Target, a ricin B lectin domain-containing protein from Streptomycetaceae: MTDSVGGSPADRAVTDGRYRIRNVGSGLLLEVAEASRRSGARIRLGTDDGSDAQLWQLVAVHPGGALFHVENAGSGKRLDVTGASPEDGVPIQQWSANAFGAQEWLLEAHVDAPETYTVTSFISGKPLTAPEAPDGVVQQWEDVDSPTQWWRFERQG

Starting design, a 67-residue minibinder: MKTEFQKKVVKKLEEIDKTIEEINKKLLKIRDDLRVKGQGKELVIELEKINIALIRIRKIIKKLIRL

The two are predicted to dock like this:
């Protein structure tokens, strides 16, 4: 699998590390609302403010596996589908770490924009989606191939 | 405007999507049960691969329905 000197495609793709996660459609960053440390806090988009609420640690669920946990650096809590619901419009929240699929995300490079990714809930198959309203919350929604569902991972450090 | 044939195809795609969703839920339950028991790490990874493939198939189906 690793056919090139200096690394494999997997090593050059989004890997374990710290990132700011930017929505392509809005140019805004994924953040925990109000820099909350509580489970159940909503996830929203915000302008760059340098806070740890906008900083995310990606950790592979299994070594060599395709799924990631996405952990907020400010709170230590994970990106989580509220109530493990499969429905459109369900808010994304942060929640204390657990071993279930509501906190597992499939990152896939967009075929037409290699530095652009979809972030798909493993349990629902639905991508992380920016809200239509600027003050709305981040949610899951069926894949409609929209910039509201496209994300750039800006590595930190 | 869709023809009668096209409407039948869309209905079949919707049925397939629903069946895949049900399969995905069952496989997730099996995986979660194995994780709770701390058993079958290799099987858990294989189930995850299958679920990912099903997610990708459902994306294709939804795209076809929109045509």
């Amino acid at each position: 699998m690793t056919d090139s000197v200096g690394g494999s495609p997997a090593d050059r793709a989004v890997t374990d590390g710290r990132y700011r996660i930017r929505n392509v459609g809005s140019g805004l960053l994924l953040e925990v609302a109000e820099a909350s440390r509580r489970s159940g806090a909503r996830i929203r988009l915000g302008t760059d403010d340098g806070s740890d609420a906008q900083l995310w640690q990606l950790v592979a669920v299994h070594p060599g596996g395709a799924l990631f946990h996405v952990e907020n650096a400010g709170s230590g809590k994970r990106l989580d589908v509220t109530g493990a619901s499969p429905e459109d419009g369900v808010p994304i929240q942060q929640w204390s770490a657990n071993a279930f699929g509501a906190q597992e995300w499939l990152l896939e490079a967009h075929v037409d924009a290699p530095e652009t990714y979809t972030v798909t809930s493993f349990i629902s198959g639905k991508p992380l989606t920016a809200p239509e309203a600027p003050d709305g919350v981040v949610q899951q929604w069926e894949d409609v191939d929209s910039p509201t569902q496209w994300w750039r991972f800006e590595r930190q450090g | 405007m869709k023809t009668e044939f096209q409407k039948k195809v869309v209905k079949k795609l919707e049925e397939i999507d629903k069946t895949i969703e049900e399969i995905n839920k069952k496989l997730l339950k099996i995986r979660d049960d194995l994780r709770v028991k701390g058993q079958g790490k290799e099987l858990v990874i294989e189930l995850e691969k299958i679920n990912i493939a099903l997610i990708r198939i459902r994306k294709i189906i939804k795209k076809l329905i929109r045509l």

The site spans strands and loops of the target. Leu67, Leu106, Phe122 and Ile123 form a hydrophobic patch, accompanied by His62 and the acidic Glu104 and Glu108. From helix 1 of the binder, Leu28 rests on the patch while Arg31 and Arg35 pair with target Glu104. Helix 2 places Ile52 and Ile55 on the patch, Glu48 against target His62, and Arg56 and Lys59 against target Glu108.

All structures and effects on binding described here are computed, not measured. Each round makes replacements in the template, the best design so far, and is judged against it.

## Round 1: E48L

E48L, in helix 2, is predicted to destabilize the complex strongly. Binder Glu48 hydrogen-bonds to target His62 and lies against Leu67 and Phe122. Leucine removes a negative charge near target Glu104 but cannot form the hydrogen bond, which may matter more. The variant cannot be placed reliably on the target, so its contacts are unknown. The starting design remains the template.

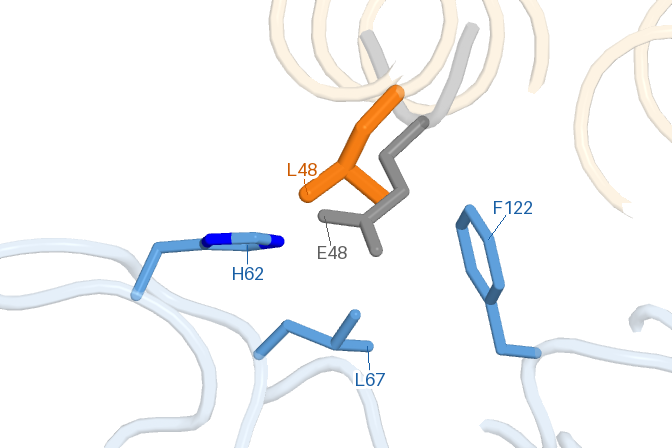
Close-up of E48L, with the old side chain in gray, the new one in orange, and target His62, Leu67 and Phe122 in blue. Each close-up shows one of several predicted models, with close polar atoms joined by dashes; a bond that most other predictions lack is treated as absent in the text.

## Round 2: R56Y and R66E

Together, R56Y and R66E in helix 2 are predicted to destabilize the complex and are not kept. Tyr56 lies against target Leu106 and Glu108 but lacks the arginine's salt bridge to Glu108. Glu66 gives up a hydrogen bond to the backbone of target Asp143 and contact with Val144. A carboxylate may suit this acidic loop poorly, although the two effects cannot be separated.

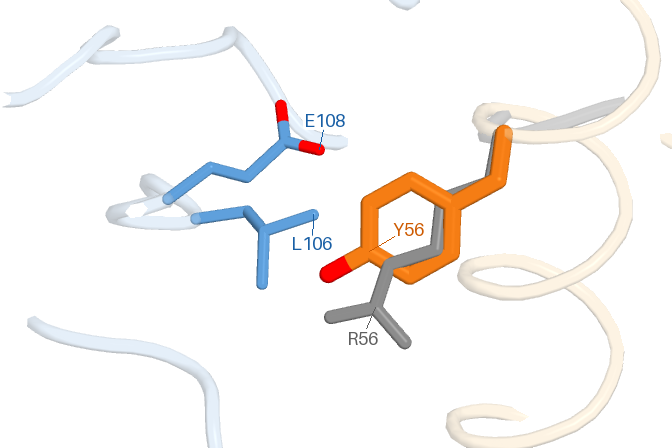
R56Y beside target Leu106 and Glu108.

## Round 3: R56I

R56I alone leaves predicted stability about the same, and the template is retained. Isoleucine still touches target Glu108, without the salt bridge. That charge pair therefore appears dispensable in this background, perhaps because binder Lys59 also pairs with the same glutamate.

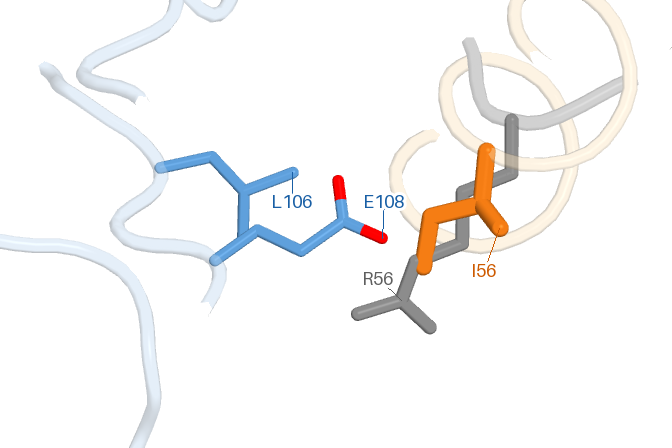
R56I with target Leu106 and Glu108.

## Round 4: E48Q and I52V

Destabilization is predicted for E48Q with I52V, both in helix 2, so neither is carried forward. Gln48 preserves the hydrogen bond to target His62, Val52 still meets target Leu106, and both touch target Phe122. Neither retains its contact with target Leu67, however. Poorer coverage of that leucine is a plausible cost, but it cannot be assigned to one replacement.

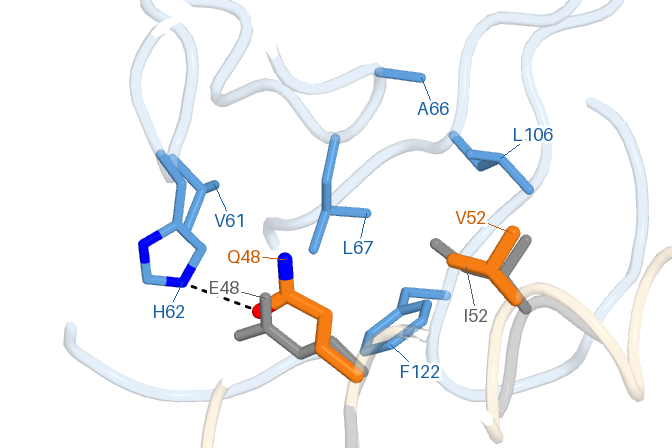
E48Q and I52V among target His62, Leu67, Leu106 and Phe122.

## Round 5: R31L

R31L, in helix 1, is predicted to stabilize the complex. Leucine keeps the arginine's contact with target Phe122 and gives up its salt bridge to Glu104. Elsewhere, binder Asn51 gains a hydrogen bond to the backbone of target Phe122, while binder Arg35 loses its bond to the backbone of target Ala99. A compact nonpolar side chain may suit the aromatic ring better, with Arg35 still available to pair with the glutamate. This variant becomes the template.

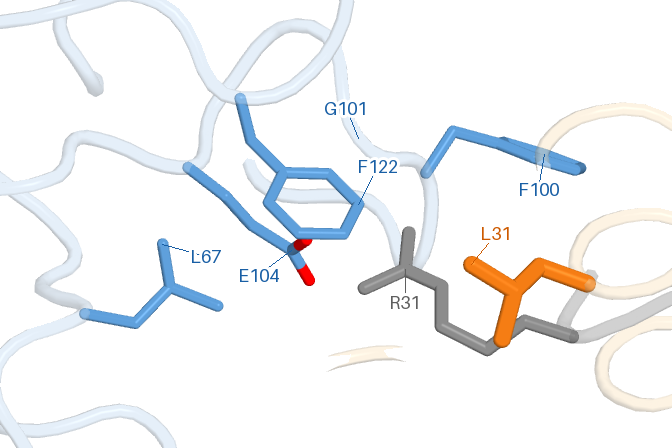
R31L near target Phe100, Glu104 and Phe122.

## Round 6: E48M and K59F

The helix 2 pair E48M and K59F is predicted to destabilize the complex severely and is discarded. In the template's model, Glu48 hydrogen-bonds to target His62, while Lys59 only grazes target Thr118 and Asp143. No dependable binding geometry emerges for the variant. The resemblance to E48L suggests that position 48 needs a polar group, though the new phenylalanine may also contribute.

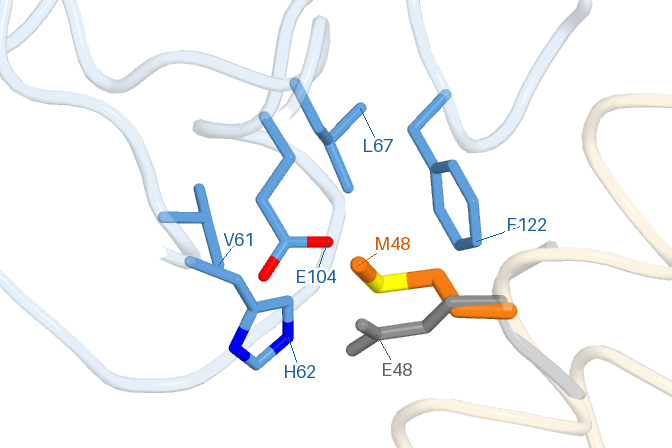
E48M, with the variant superimposed on the earlier design's pose, near target His62, Glu104 and Phe122.

## Round 7: L28G and R56A

A large destabilization is predicted when L28G accompanies R56A, and the template stands. In helix 1, Leu28 covers target Phe122 and Ile123, whereas glycine scarcely reaches Ile123. Ala56 likewise only brushes target Glu108. Binder Ile45 leaves target His62, and new contacts appear, including a salt bridge from binder Glu21 to target Lys126, suggesting a shifted binder. Lost packing and glycine's low helix propensity could both play a part.

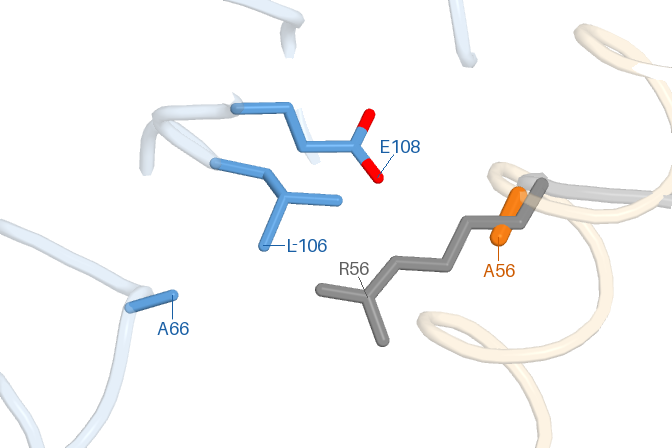
R56A with target Ala66, Leu106 and Glu108.

## Round 8: R35H and N51Q

R35H with N51Q is predicted to destabilize the complex and is not adopted. In helix 1, His35 touches target Ala99 in place of the arginine's salt bridge to Glu104, and binder Val36 loses contact with target Phe100. In helix 2, Gln51 reproduces the asparagine's contacts with target Phe122. The shorter, mostly neutral histidine is thus the likelier cause, although it is not tested alone.

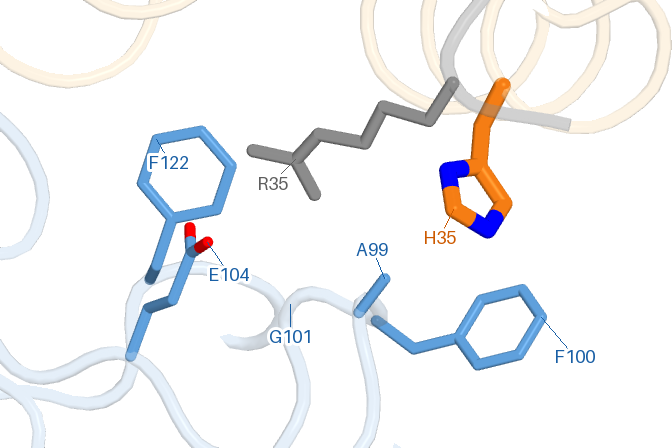
R35H beside target Ala99, Phe100 and Glu104.

## Round 9: N24L

The single helix 1 replacement N24L is predicted to destabilize the complex, so the template keeps Asn24. The asparagine makes only marginal contact with target Ile123, and leucine finds no consistent partner. Binder Asn51 also loses its hydrogen bond to the backbone of target Phe122. The effect may be indirect, since the local contacts do not explain it.

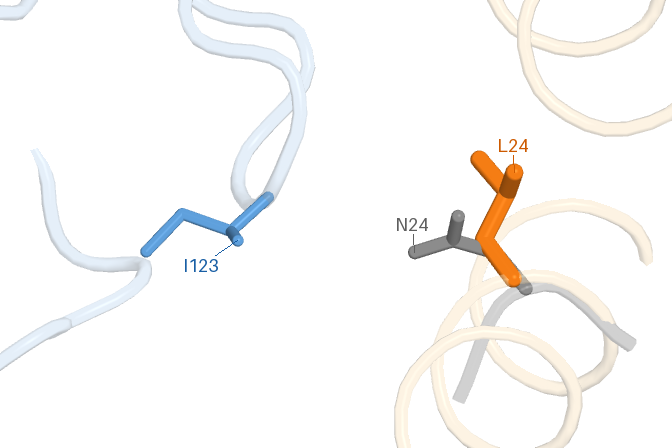
N24L and target Ile123.

## Round 10: I55V

I55V, in helix 2, is predicted to destabilize the complex greatly and is rejected. Ile55 fits against target Phe122 and Gly125, whereas the valine variant has no well-defined placement. Valine is shorter by just one methylene group, which suggests that this part of the patch requires the full reach of isoleucine.

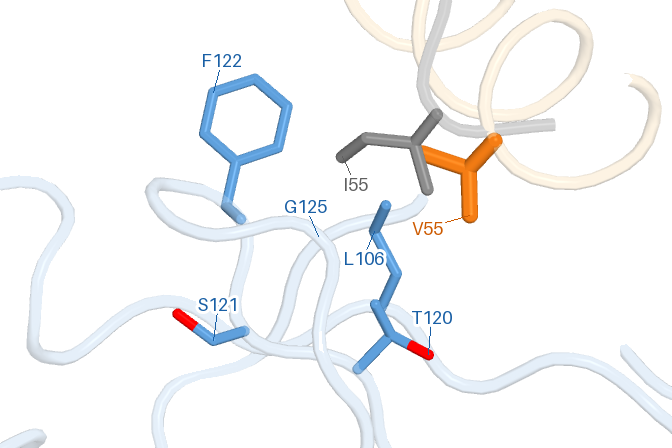
I55V near target Leu106, Phe122 and Gly125.

## Round 11: V36A and E48Q

Combining V36A with E48Q is predicted to stabilize the complex. In helix 1, Ala36 touches target Phe100 as valine did. Gln48 keeps its contacts with target His62 and Phe122 and adds a hydrogen bond to Glu104. Binder Arg35 regains its bond to the backbone of target Ala99 and now lies against Phe100.

The amide plausibly turns repulsion between carboxylates into a favorable interaction, while alanine may let helix 1 settle closer. Neither is isolated, and the different result in round 4 suggests that the accompanying residues matter. Both replacements join R31L in the template.

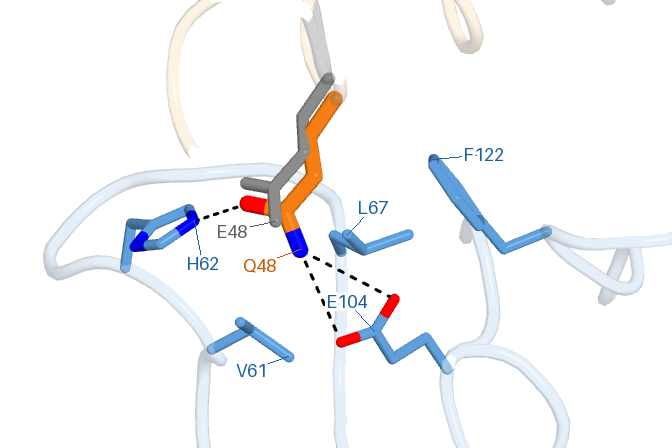
E48Q among target His62, Leu67, Glu104 and Phe122.

## Round 12: I52V and R56K

For I52V with R56K, the prediction is a strongly destabilized complex, and the template is unchanged. Val52 still meets target Leu67, Leu106 and Phe122. Lys56 touches target Leu106 and Glu108 but forms no salt bridge, and binder Ile55 moves from target Gly125 to Leu106. Because R56I loses the same bridge without evident cost, altered seating of helix 2 may be the better explanation.

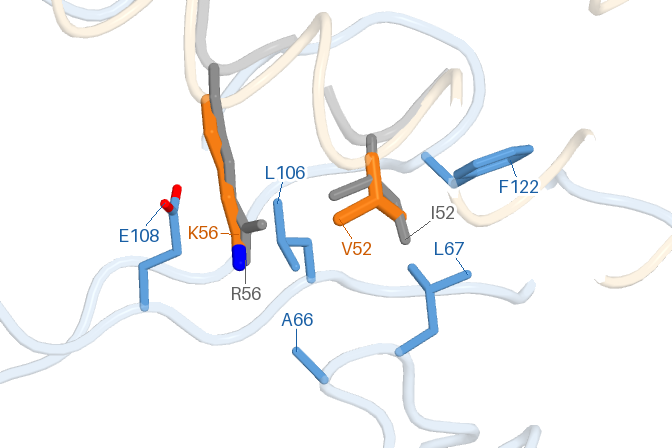
I52V and R56K facing target Leu67, Leu106, Glu108 and Phe122.

## Round 13: K41P and K63R

K41P and K63R, both in helix 2, are together predicted to destabilize the complex and are dropped. Neither lysine engages the target consistently, nor does Pro41. Arg63 just reaches target Asp145, and binder Arg66 gains contact with target Val144. These contacts do not account for the result; proline, which lacks a backbone amide hydrogen, may disturb the helix.

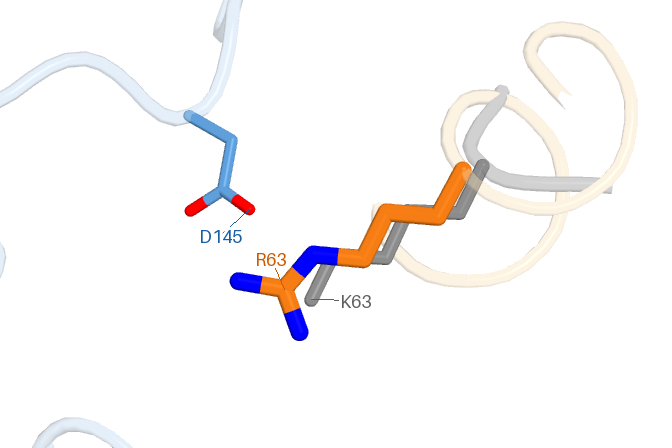
K63R and target Asp145.

## Round 14: D32E and K59I

Marked destabilization is predicted for D32E with K59I, and neither is kept. Lys59 forms a salt bridge with target Glu108 and a hydrogen bond with Thr120, whereas isoleucine merely grazes target Asp143. In helix 1, Glu32 loses the aspartate's faint contact with target Phe100. Binder Arg35 and Ala36 also leave that ring, and Gln48 loses its bond to target Glu104. Removing the lysine's amino group is a plausible cause, but both helices are affected.

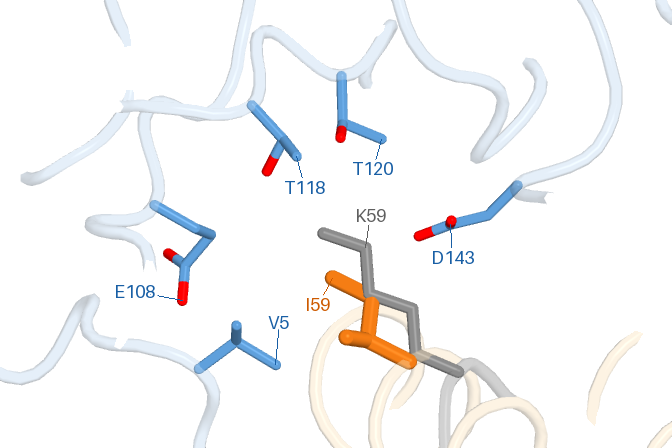
K59I near target Glu108, Thr118, Thr120 and Asp143.

## Round 15: L28V

L28V is predicted neither to stabilize nor to destabilize the complex appreciably, so Leu28 stays. Valine keeps contact with target Ile123 but no longer reaches Phe122. New contacts may compensate: binder Asp32, Ile55 and Arg66 meet target Phe100, Leu106 and Val144, respectively.

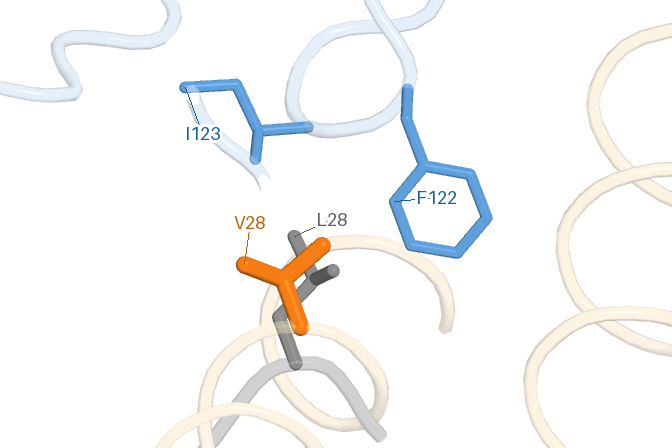
L28V beside target Phe122 and Ile123.

## Round 16: D32W and K59Q

Introducing D32W with K59Q is predicted to destabilize the complex severely, and the template stands. The variant's position on the target is too uncertain to assign contacts. Neutral glutamine cannot replace the lysine's salt bridge to target Glu108, and tryptophan may be too bulky where aspartate lightly touches target Phe100. Either could be responsible.

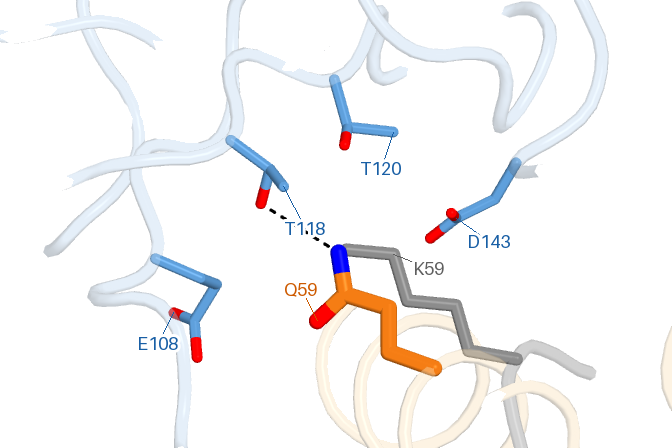
K59Q with target Glu108, Thr118, Thr120 and Asp143.

## Round 17: L43I and R56K

L43I with R56K, both in helix 2, brings a large predicted destabilization and is not retained. Position 43 has no persistent target contact with either side chain. Lys56 again touches target Glu108 without a salt bridge. Binder Ala36 leaves target Phe100, and binder Asn51 loses its hydrogen bond to target Phe122. The β-branched isoleucine might alter the binder's own packing, but its effect cannot be separated from that of lysine.

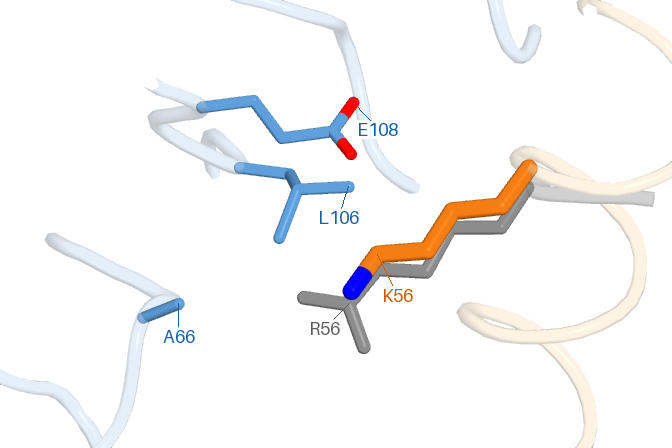
R56K near target Ala66, Leu106 and Glu108.

## Round 18: D32E and R35V

The helix 1 replacements D32E and R35V are jointly predicted to destabilize the complex strongly, leaving the template as it is. No reliable bound arrangement is obtained. Valine can supply neither the arginine's hydrogen bond to the backbone of target Ala99 nor its salt bridge to Glu104, and may fall short of Phe100. This agrees with round 8, although D32E also appears in the destabilized variant of round 14.

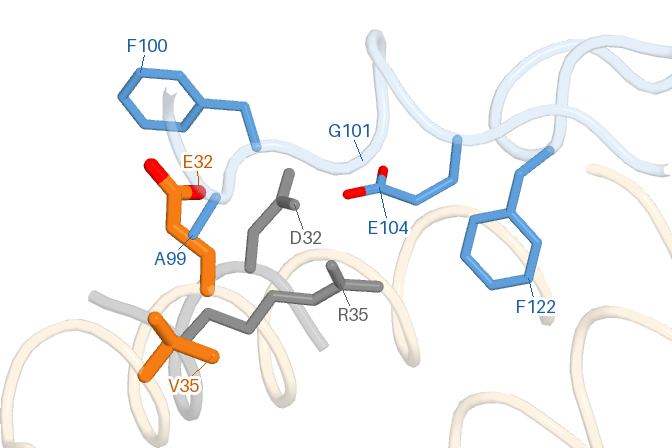
R35V and D32E beside target Ala99, Phe100 and Glu104.

## Final design and site preferences

The best design is the round 11 template, which carries R31L, V36A and E48Q and is predicted to form a far more stable complex than the starting design.

Final sequence: MKTEFQKKVVKKLEEIDKTIEEINKKLLKILDDLRAKGQGKELVIELQKINIALIRIRKIIKKLIRL

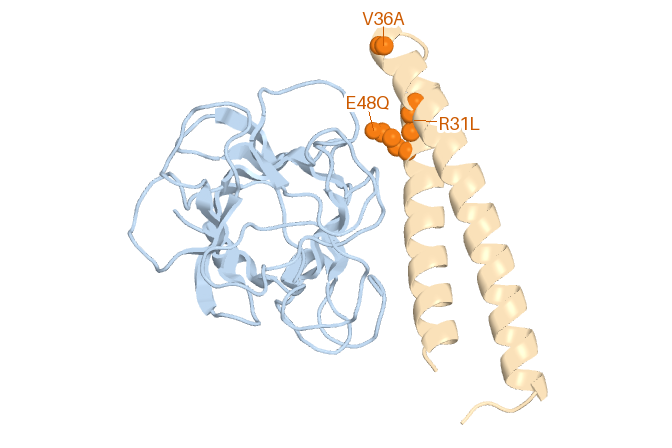
The whole final complex, with the target in pale blue, the binder in pale orange, and side chains that differ from the start as orange spheres.

The predictions favor aliphatic side chains at binder positions 28, 31, 52 and 55, gathered around target Phe122. Leucine is preferred to arginine at 31, and isoleucine to valine at 55. Isoleucine also seems preferable at 52, though only paired replacements support this. Position 28 accepts leucine or valine.

Around this core, they favor polar groups matched to the target: binder Gln48 bridging target His62 and Glu104, binder Arg35 reaching target Ala99, Phe100 and Glu104, binder Asn51 bonding to the backbone of target Phe122, and binder Lys59 meeting target Glu108 and Thr120. Alanine suffices at 36. Position 56 accepts arginine or, in the starting background, isoleucine, whereas both pairs containing lysine there fare poorly.

The predictions argue against a nonpolar residue at 48 and against shortening Ile55. With less certainty, because the replacements come in pairs, they also disfavor removing the positive charge at 35 or 59, enlarging Asp32, placing glutamate at 66, and introducing glycine at 28 or proline at 41.